Biochemist: The target is small ribosomal subunit protein bS6m from Phaeosphaeria nodorum: MLYEMIGVVRPGRLSEVKEIAKTAGNIILSQQGVVRGYSNWGTFLLPKPAKKLQSTHHYGHHFIMRFDASARAQHALRRTMSLDPRLIRYSVVKMGEKFEHIKDVPGVAKFR

The starting nanobody, numbered sequentially, is: EVQLVESGGGLVQAGGSLRLSCVASGITIEGNTLAWYRQPPGNERDWVATIDDDSSAYADSVKGRFTVSRDNAKNTLYLQMNSLEPEDTATYYCWDFDAEIWGQGTLVTVSS

In silico complex, binder last:
């Protein structure tokens, strides 16, 4: 199953972005998944300000991780990410359920 | 009245261990999401660890050395800190995400 995680990290500390992205990838790998790659989109304005620990964030550092995993592995990822308060927002989107959907998605790496 | 009270801080040599406690009163911690934060002298309050009923997560700087746990019968959150380093010197706070309340903090000083 191909998924895409979008993580939005509090701005100002690139090391936190790298740490969170690494943790996300390690969870997938530990569950016999495959990390296809990361994209670093950088810091930009949020559609709505995010409040965390009584601080309001107008900007967030966005990164993307594309991965193949079981539904169980995807749930394990979501559970751990929910516990990290440096991650202002995240989503995990299912990109395709069948091989034919996955191979036709533009901008996705060839599957083997 | 609703409060969280930390204890167990003190002076310890590098390589040593401490166990912090956070006792809740006026609220029940079972079912809540709880965290430890720390504030090094002259610095911002940093996330250390989070625990809910099912799982826990840690900042990279403390993984493998610190363990967060809870005793619902005693309404108490714990942080076991092993292999302490001078960089761990900080005031440690507990936080309840559901009640949105901080403890008063307990000071940990790690000497070389």
């Amino acid at each position: 199953m191909l998924y895409e995680m979008i993580g939005v990290v509090r701005p100002g500390r690139l090391s936190e972005v790298k740490e969170i992205a690494k943790t996300a990838g390690n969870i997938i790998l530990s569950q016999q998944g495959v990390v296809r790659g990361y994209s670093n989109w950088g810091t930009f304005l949020l559609p709505k300000p995010a409040k965390k620990l009584q601080s309001t964030h107008h900007y967030g550092h966005h990164f993307i991780m594309r991965f193949d995993a079981s539904a169980r592995a995807q749930h394990a990822l979501r559970r751990t990410m929910s516990l990290d308060p440096r991650l202002i927002r995240y989503s995990v989107v299912k990109m395709g359920e069948k091989f034919e959907h996955i191979k036709d998605v533009p901008g996705v790496a060839k599957f083997r | 009245e609703v409060q969280l009270v930390e204890s167990g801080g003190g002076l310890v040599q590098a390589g040593g261990s401490l166990r912090l406690s956070c006792v809740a009163s006026g609220i029940t911690i079972e079912g809540n999401t709880l965290a430890w934060y720390r504030q090094p002298p002259g610095n911002e309050r940093d996330w250390v660890a989070t625990i809910d009923d099912d799982s826990s997560a840690y900042a990279d700087s403390v993984k493998g050395r610190f363990t967060v746990s809870r005793d619902n019968a005693k309404n108490t959150l714990y942080l076991q800190m092993n292999s302490l380093e001078p960089e761990d010197t900080a005031t440690y706070y507990c936080w309840d995400f559901d009640a949105e309340i901080w403890g008063q903090g307990t000071l940990v000083t790690v000497s070389s």

Structural biologist: Every structure and every change in binding here is a prediction, not a measurement.

Biochemist: What does mutating the binder's Ala59 to Arg in CDR2 do?

Structural biologist: The mutant is predicted to bind more tightly and becomes the running best. Alanine grazes the target's Glu19, whereas arginine sits near the target's Arg86. Like charges normally repel, so the contacts don't explain the gain.

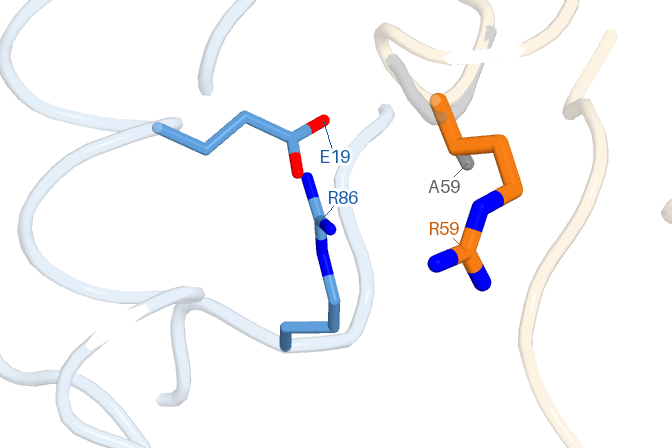
Ala59 to Arg near target Glu19 and Arg86, with the old side chain gray, the new one orange and target residues blue. In every panel, a dashed line is a polar contact in that particular model; the discussion ignores those that don't recur across predictions.

Biochemist: And Asn32 to Asp in CDR1, with Ala57 to His in CDR2?

Structural biologist: Predicted binding is greatly reduced, so both are dropped. Asn32 has no consistent target contact, while Ala57 rests against the target's Leu83. The mutant cannot be placed reliably, and either mutation could be responsible.

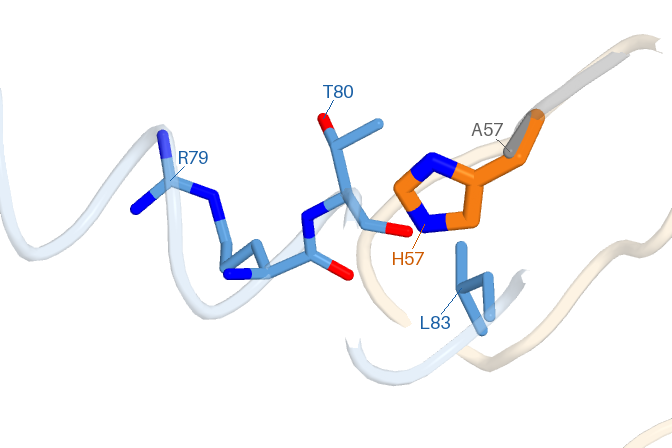
Ala57 to His, overlaid on the earlier pose, with target Arg79, Thr80 and Leu83.

Biochemist: What about Glu100 to Asp in CDR3?

Structural biologist: That is expected to hurt badly and is not kept. Glu100 hydrogen-bonds through its backbone to the target's Gln54; with aspartate, the binding arrangement is uncertain. Both charge and backbone are retained, so the old contact offers no clear explanation.

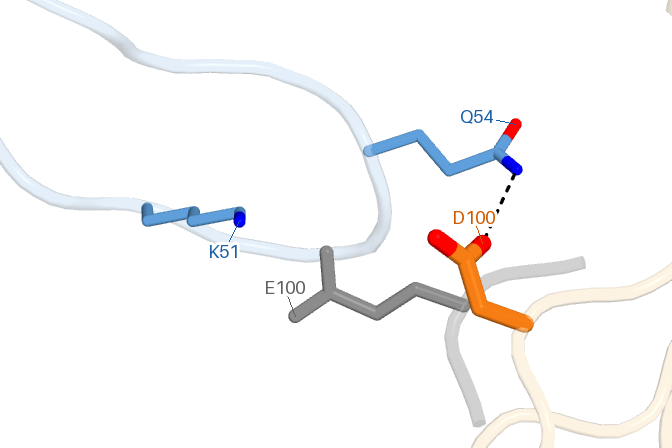
Glu100 to Asp with target Lys51 and Gln54.

Biochemist: Suppose CDR2 takes Thr50 to Ser, Ser55 to Val, Ser56 to Thr and Tyr58 to Asp?

Structural biologist: Predicted binding is improved, and all four join the running best. Ser50, like threonine, lies against the target's Leu83 and hydrogen-bonds to its backbone. Val55 packs against target Arg79 and Leu83, which serine only skims, plausibly adding nonpolar contact. Thr56 and Asp58 touch the target lightly.

Elsewhere, binder Asp46 and Asp60 gain salt bridges to target Arg10 and Lys22 respectively, while Glu100 loses its hydrogen bond. No single mutation can take the credit.

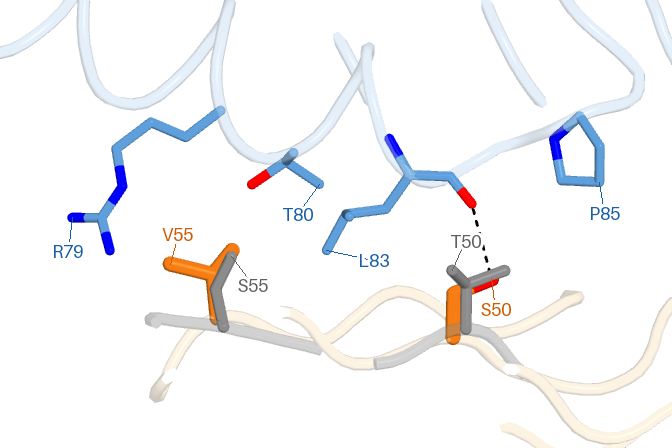
Thr50 to Ser and Ser55 to Val with target Arg79, Thr80, Leu83 and Pro85.

Biochemist: How about Thr33 to Ile in CDR1, plus Ser50 to Pro, Val55 to Leu and Asp58 to Val?

Structural biologist: This mutant is predicted to bind far more weakly, so the running best stands. No dependable pose emerges. Proline removes the hydroxyl at position 50, perhaps costing the hydrogen bond to target Leu83, but the other mutations may contribute.

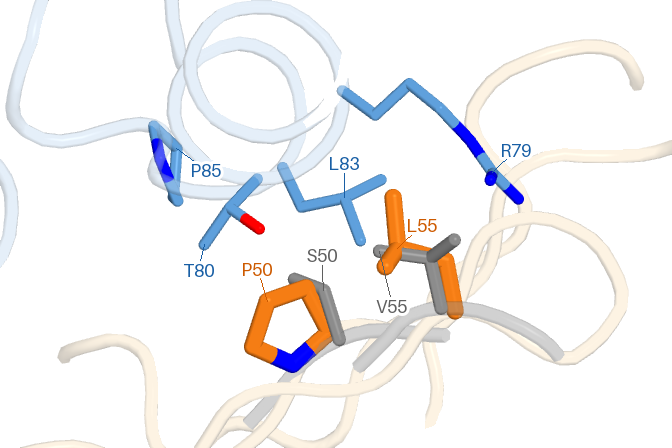
Val55 to Leu and Ser50 to Pro, overlaid on the earlier pose, with target Arg79, Thr80, Leu83 and Pro85.

Biochemist: And Ser50 to Asn alone?

Structural biologist: It is predicted to destabilize the complex severely, so serine stays. The mutant's placement is unclear. Asparagine can hydrogen-bond too, but its longer amide may not fit where serine or threonine meets the backbone of target Leu83.

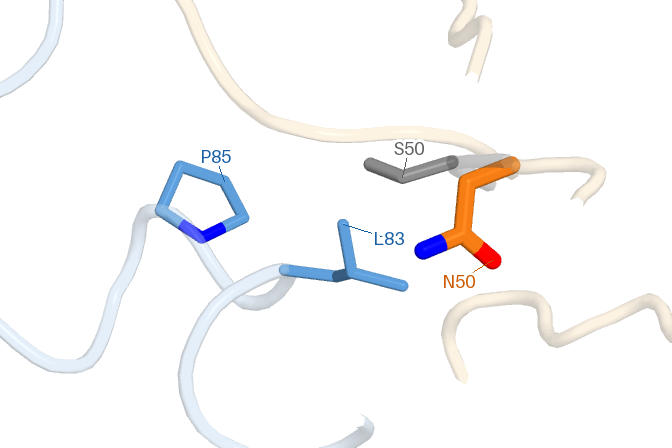
Ser50 to Asn with target Leu83 and Pro85.

Biochemist: What happens with Thr33 to Val?

Structural biologist: Predicted binding is essentially unchanged, and threonine is retained. These similarly shaped residues both just brush target Leu83, suggesting that this hydroxyl contributes little.

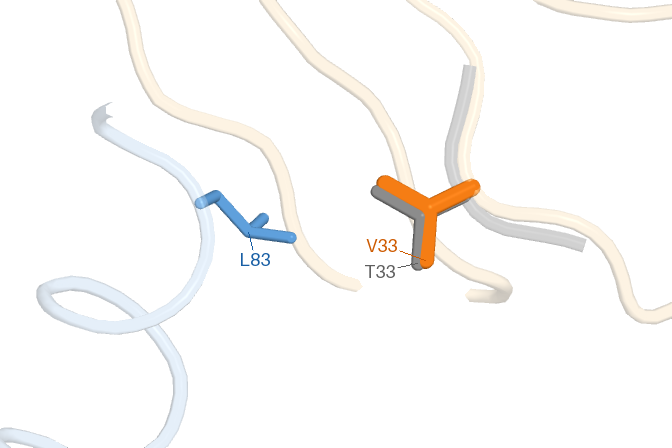
Thr33 to Val with target Leu83.

Biochemist: And Thr56 to Pro?

Structural biologist: Proline is expected to hurt greatly and is discarded. Threonine only skims target Thr80 and Leu83, yet the mutant has no trustworthy pose. Proline restricts the backbone and removes its amide hydrogen, which might distort CDR2.

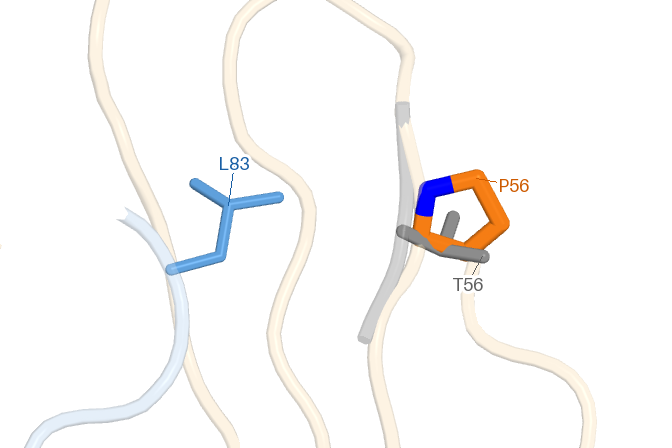
Thr56 to Pro, overlaid on the earlier pose, with target Leu83.

Biochemist: What of Ser50 to Leu, Val55 to Leu, Thr56 to Asp and Ala57 to Lys?

Structural biologist: Together they are predicted to destabilize the complex greatly, and none is kept. All four original residues border target Leu83. Larger or charged replacements may disrupt that patch, though the mutant's position is too uncertain to tell.

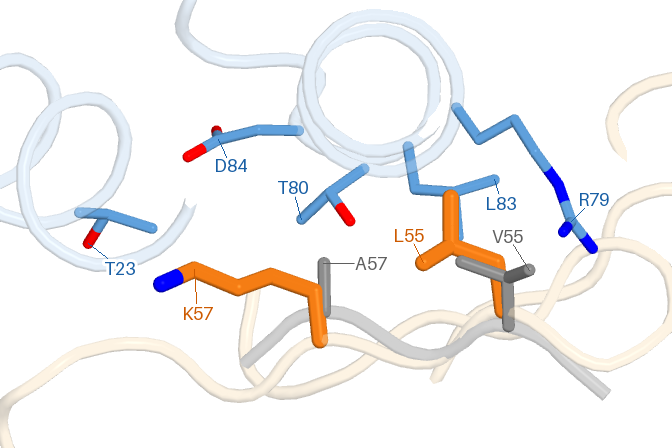
Val55 to Leu and Ala57 to Lys, overlaid on the earlier pose, with target Thr23, Arg79, Thr80, Leu83 and Asp84.

Biochemist: Take Ile51 to Ala, Asp52 to Thr and Asp58 to Leu in CDR2, with Phe97 to Tyr in CDR3.

Structural biologist: Predicted binding is sharply reduced, leaving the running best in place. Beforehand, Asp52 leans on target Leu83 and Phe97 on target Pro85, while Ile51 has no lasting target contact. Afterwards there is no reliable arrangement, so the cause stays open.

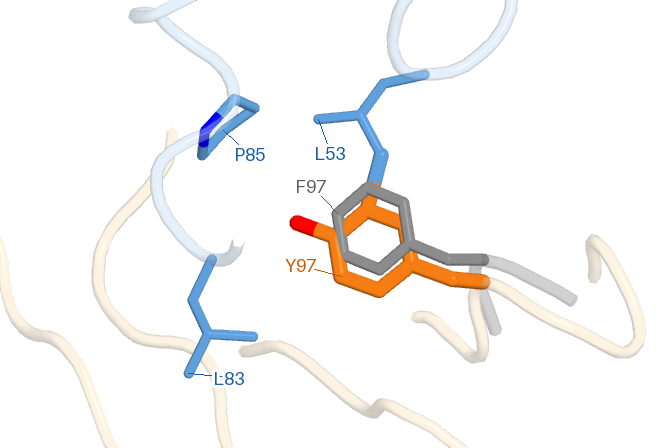
Phe97 to Tyr with target Leu53, Leu83 and Pro85.

Biochemist: What about Val55 to Tyr, Thr56 to Lys, Arg59 to Ala and Glu100 to Lys?

Structural biologist: The mutant is predicted to bind more weakly and is set aside. Tyr55 keeps contact with target Arg79 but trades Leu83 for Ala76. Lys56 remains peripheral, Lys100 makes no regular contact, and Ala59 undoes the earlier favorable mutation. Binder Asp52 gains a salt bridge to target Arg79, while Asp46 loses its bridge to Arg10. The losses may outweigh the gains.

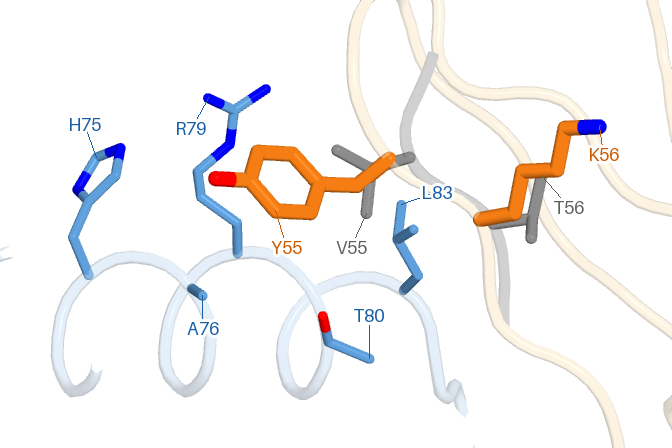
Val55 to Tyr and Thr56 to Lys with target His75, Ala76, Arg79, Thr80 and Leu83.

Biochemist: And Thr56 to Asn?

Structural biologist: That is expected to hurt, so threonine stays. Both residues lightly touch target Thr80 and Leu83, so the contacts leave the difference unexplained.

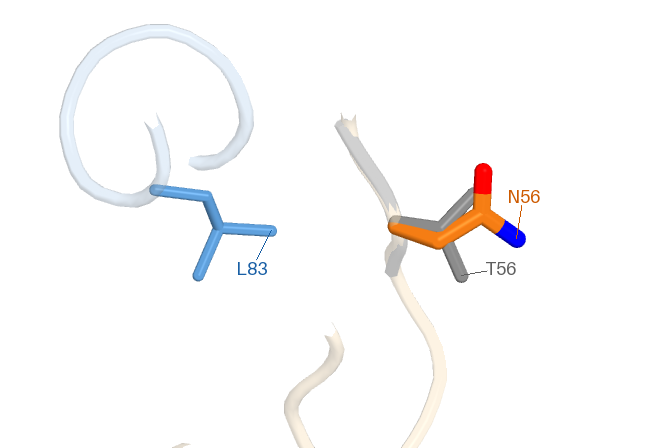
Thr56 to Asn with target Leu83.

Biochemist: How does Ala57 to His fare with Phe97 to His?

Structural biologist: The pair is expected to help and enters the running best. Where alanine meets only target Leu83, His57 also reaches Thr23, Thr80 and Asp84, hydrogen-bonding to Asp84. A polar ring plausibly suits this mixed surface. His97 gives up phenylalanine's contact with target Pro85. Binder Arg59 gains a salt bridge to target Glu16, and Asp52 leaves Leu83.

His57 looks the likelier contributor, but it is never tested alone, and it fares poorly alongside Asp32 in the earlier background.

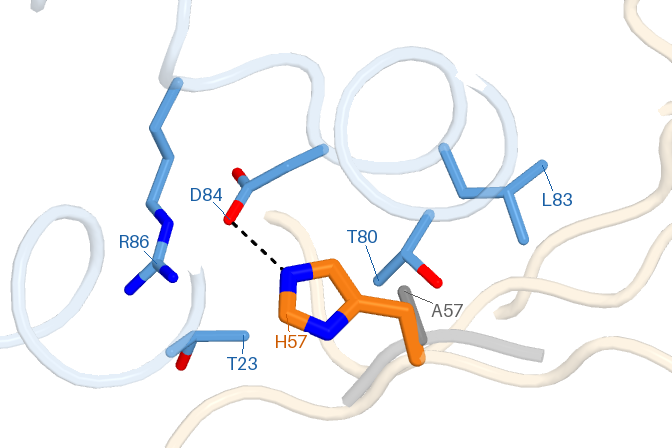
Ala57 to His with target Thr23, Thr80, Leu83, Asp84 and Arg86.

Biochemist: What about Asp54 to Leu in CDR2, with Arg59 to Lys?

Structural biologist: Predicted binding is much reduced, and neither is adopted. Leu54 loses a glancing contact with target Arg79. Lys59 merely grazes target Glu19 and Arg86, without the Glu16 salt bridge, although binder Asp52 returns to Leu83. Positive charge alone may not replace arginine's reach and shape.

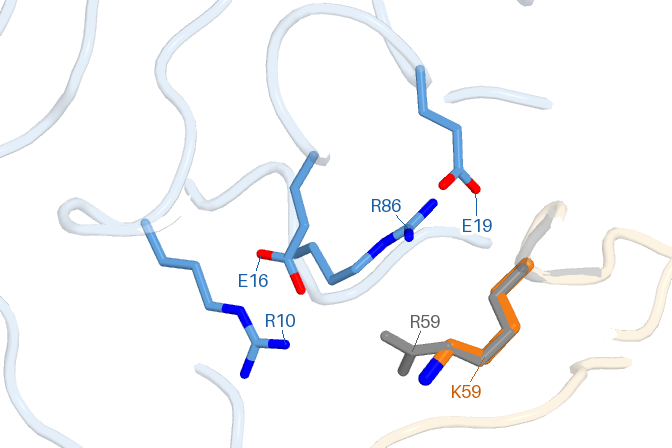
Arg59 to Lys with target Arg10, Glu16, Glu19 and Arg86.

Biochemist: And Asp58 to Tyr with Arg59 to Ile?

Structural biologist: This mutant is predicted to bind much more weakly and is dropped. The binder shifts, and neither new residue keeps hold of the target. Losing the bridge to target Glu16 and the light touch on Glu19 may help explain that.

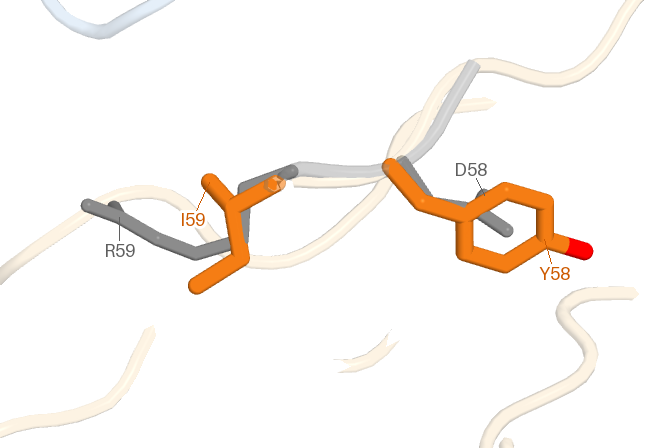
Arg59 to Ile and Asp58 to Tyr, with the old binder overlaid on the new pose and no target residue close enough to draw.

Biochemist: What does Ser50 to Val with Arg59 to Trp do?

Structural biologist: It is expected to hurt severely, so the running best holds. The mutant has no convincing pose. Valine lacks a hydroxyl for target Leu83's backbone, and tryptophan cannot form a salt bridge with Glu16; either could matter.

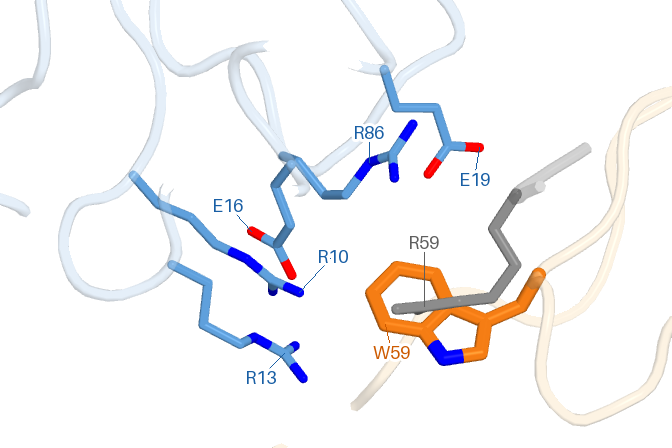
Arg59 to Trp with target Arg10, Arg13, Glu16, Glu19 and Arg86.

Biochemist: Which design comes out best overall?

Structural biologist: The one carrying Ser50, Val55, Thr56, His57, Asp58, Arg59 and His97: EVQLVESGGGLVQAGGSLRLSCVASGITIEGNTLAWYRQPPGNERDWVASIDDDVTHDRDSVKGRFTVSRDNAKNTLYLQMNSLEPEDTATYYCWDHDAEIWGQGTLVTVSS

It is predicted to bind far more tightly than the start, though its modelled interface is only moderately certain.

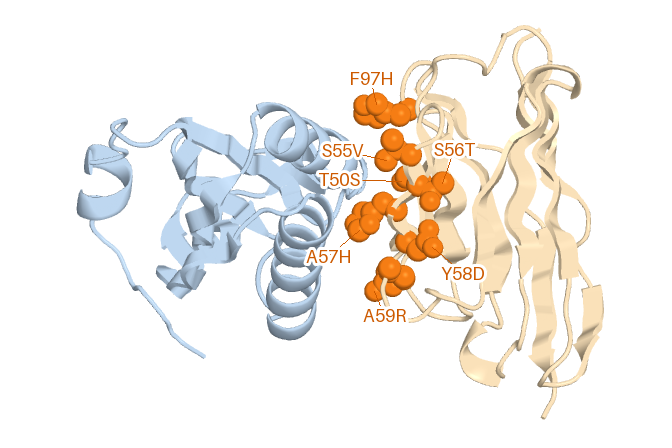
The final complex, with the target pale blue, the binder pale orange and side chains differing from the start as orange spheres.

Biochemist: So what does this target want from a binder?

Structural biologist: The predictions favor a CDR2 fitted around the target's helical Leu83: a small hydroxyl side chain at 50, threonine at 56 and, with less certain individual credit, valine at 55 and histidine at 57 reaching target Asp84. They favor arginine at 59, near target Glu16.

The binder's framework supplies the rest. Asp46 pairs with target Arg10 and Arg13, and Asp60 with Lys22. Aromatic residues cover the target's loops: Trp47 on Asp84, Pro85 and Arg86, Tyr37 on Leu53, and Trp102 on Gln54.

The predictions argue against asparagine at 50, proline or asparagine at 56 and, in the background tested, aspartate at 100. Nonpolar residues at 50 and replacements for Arg59 also fare poorly, though only in combinations.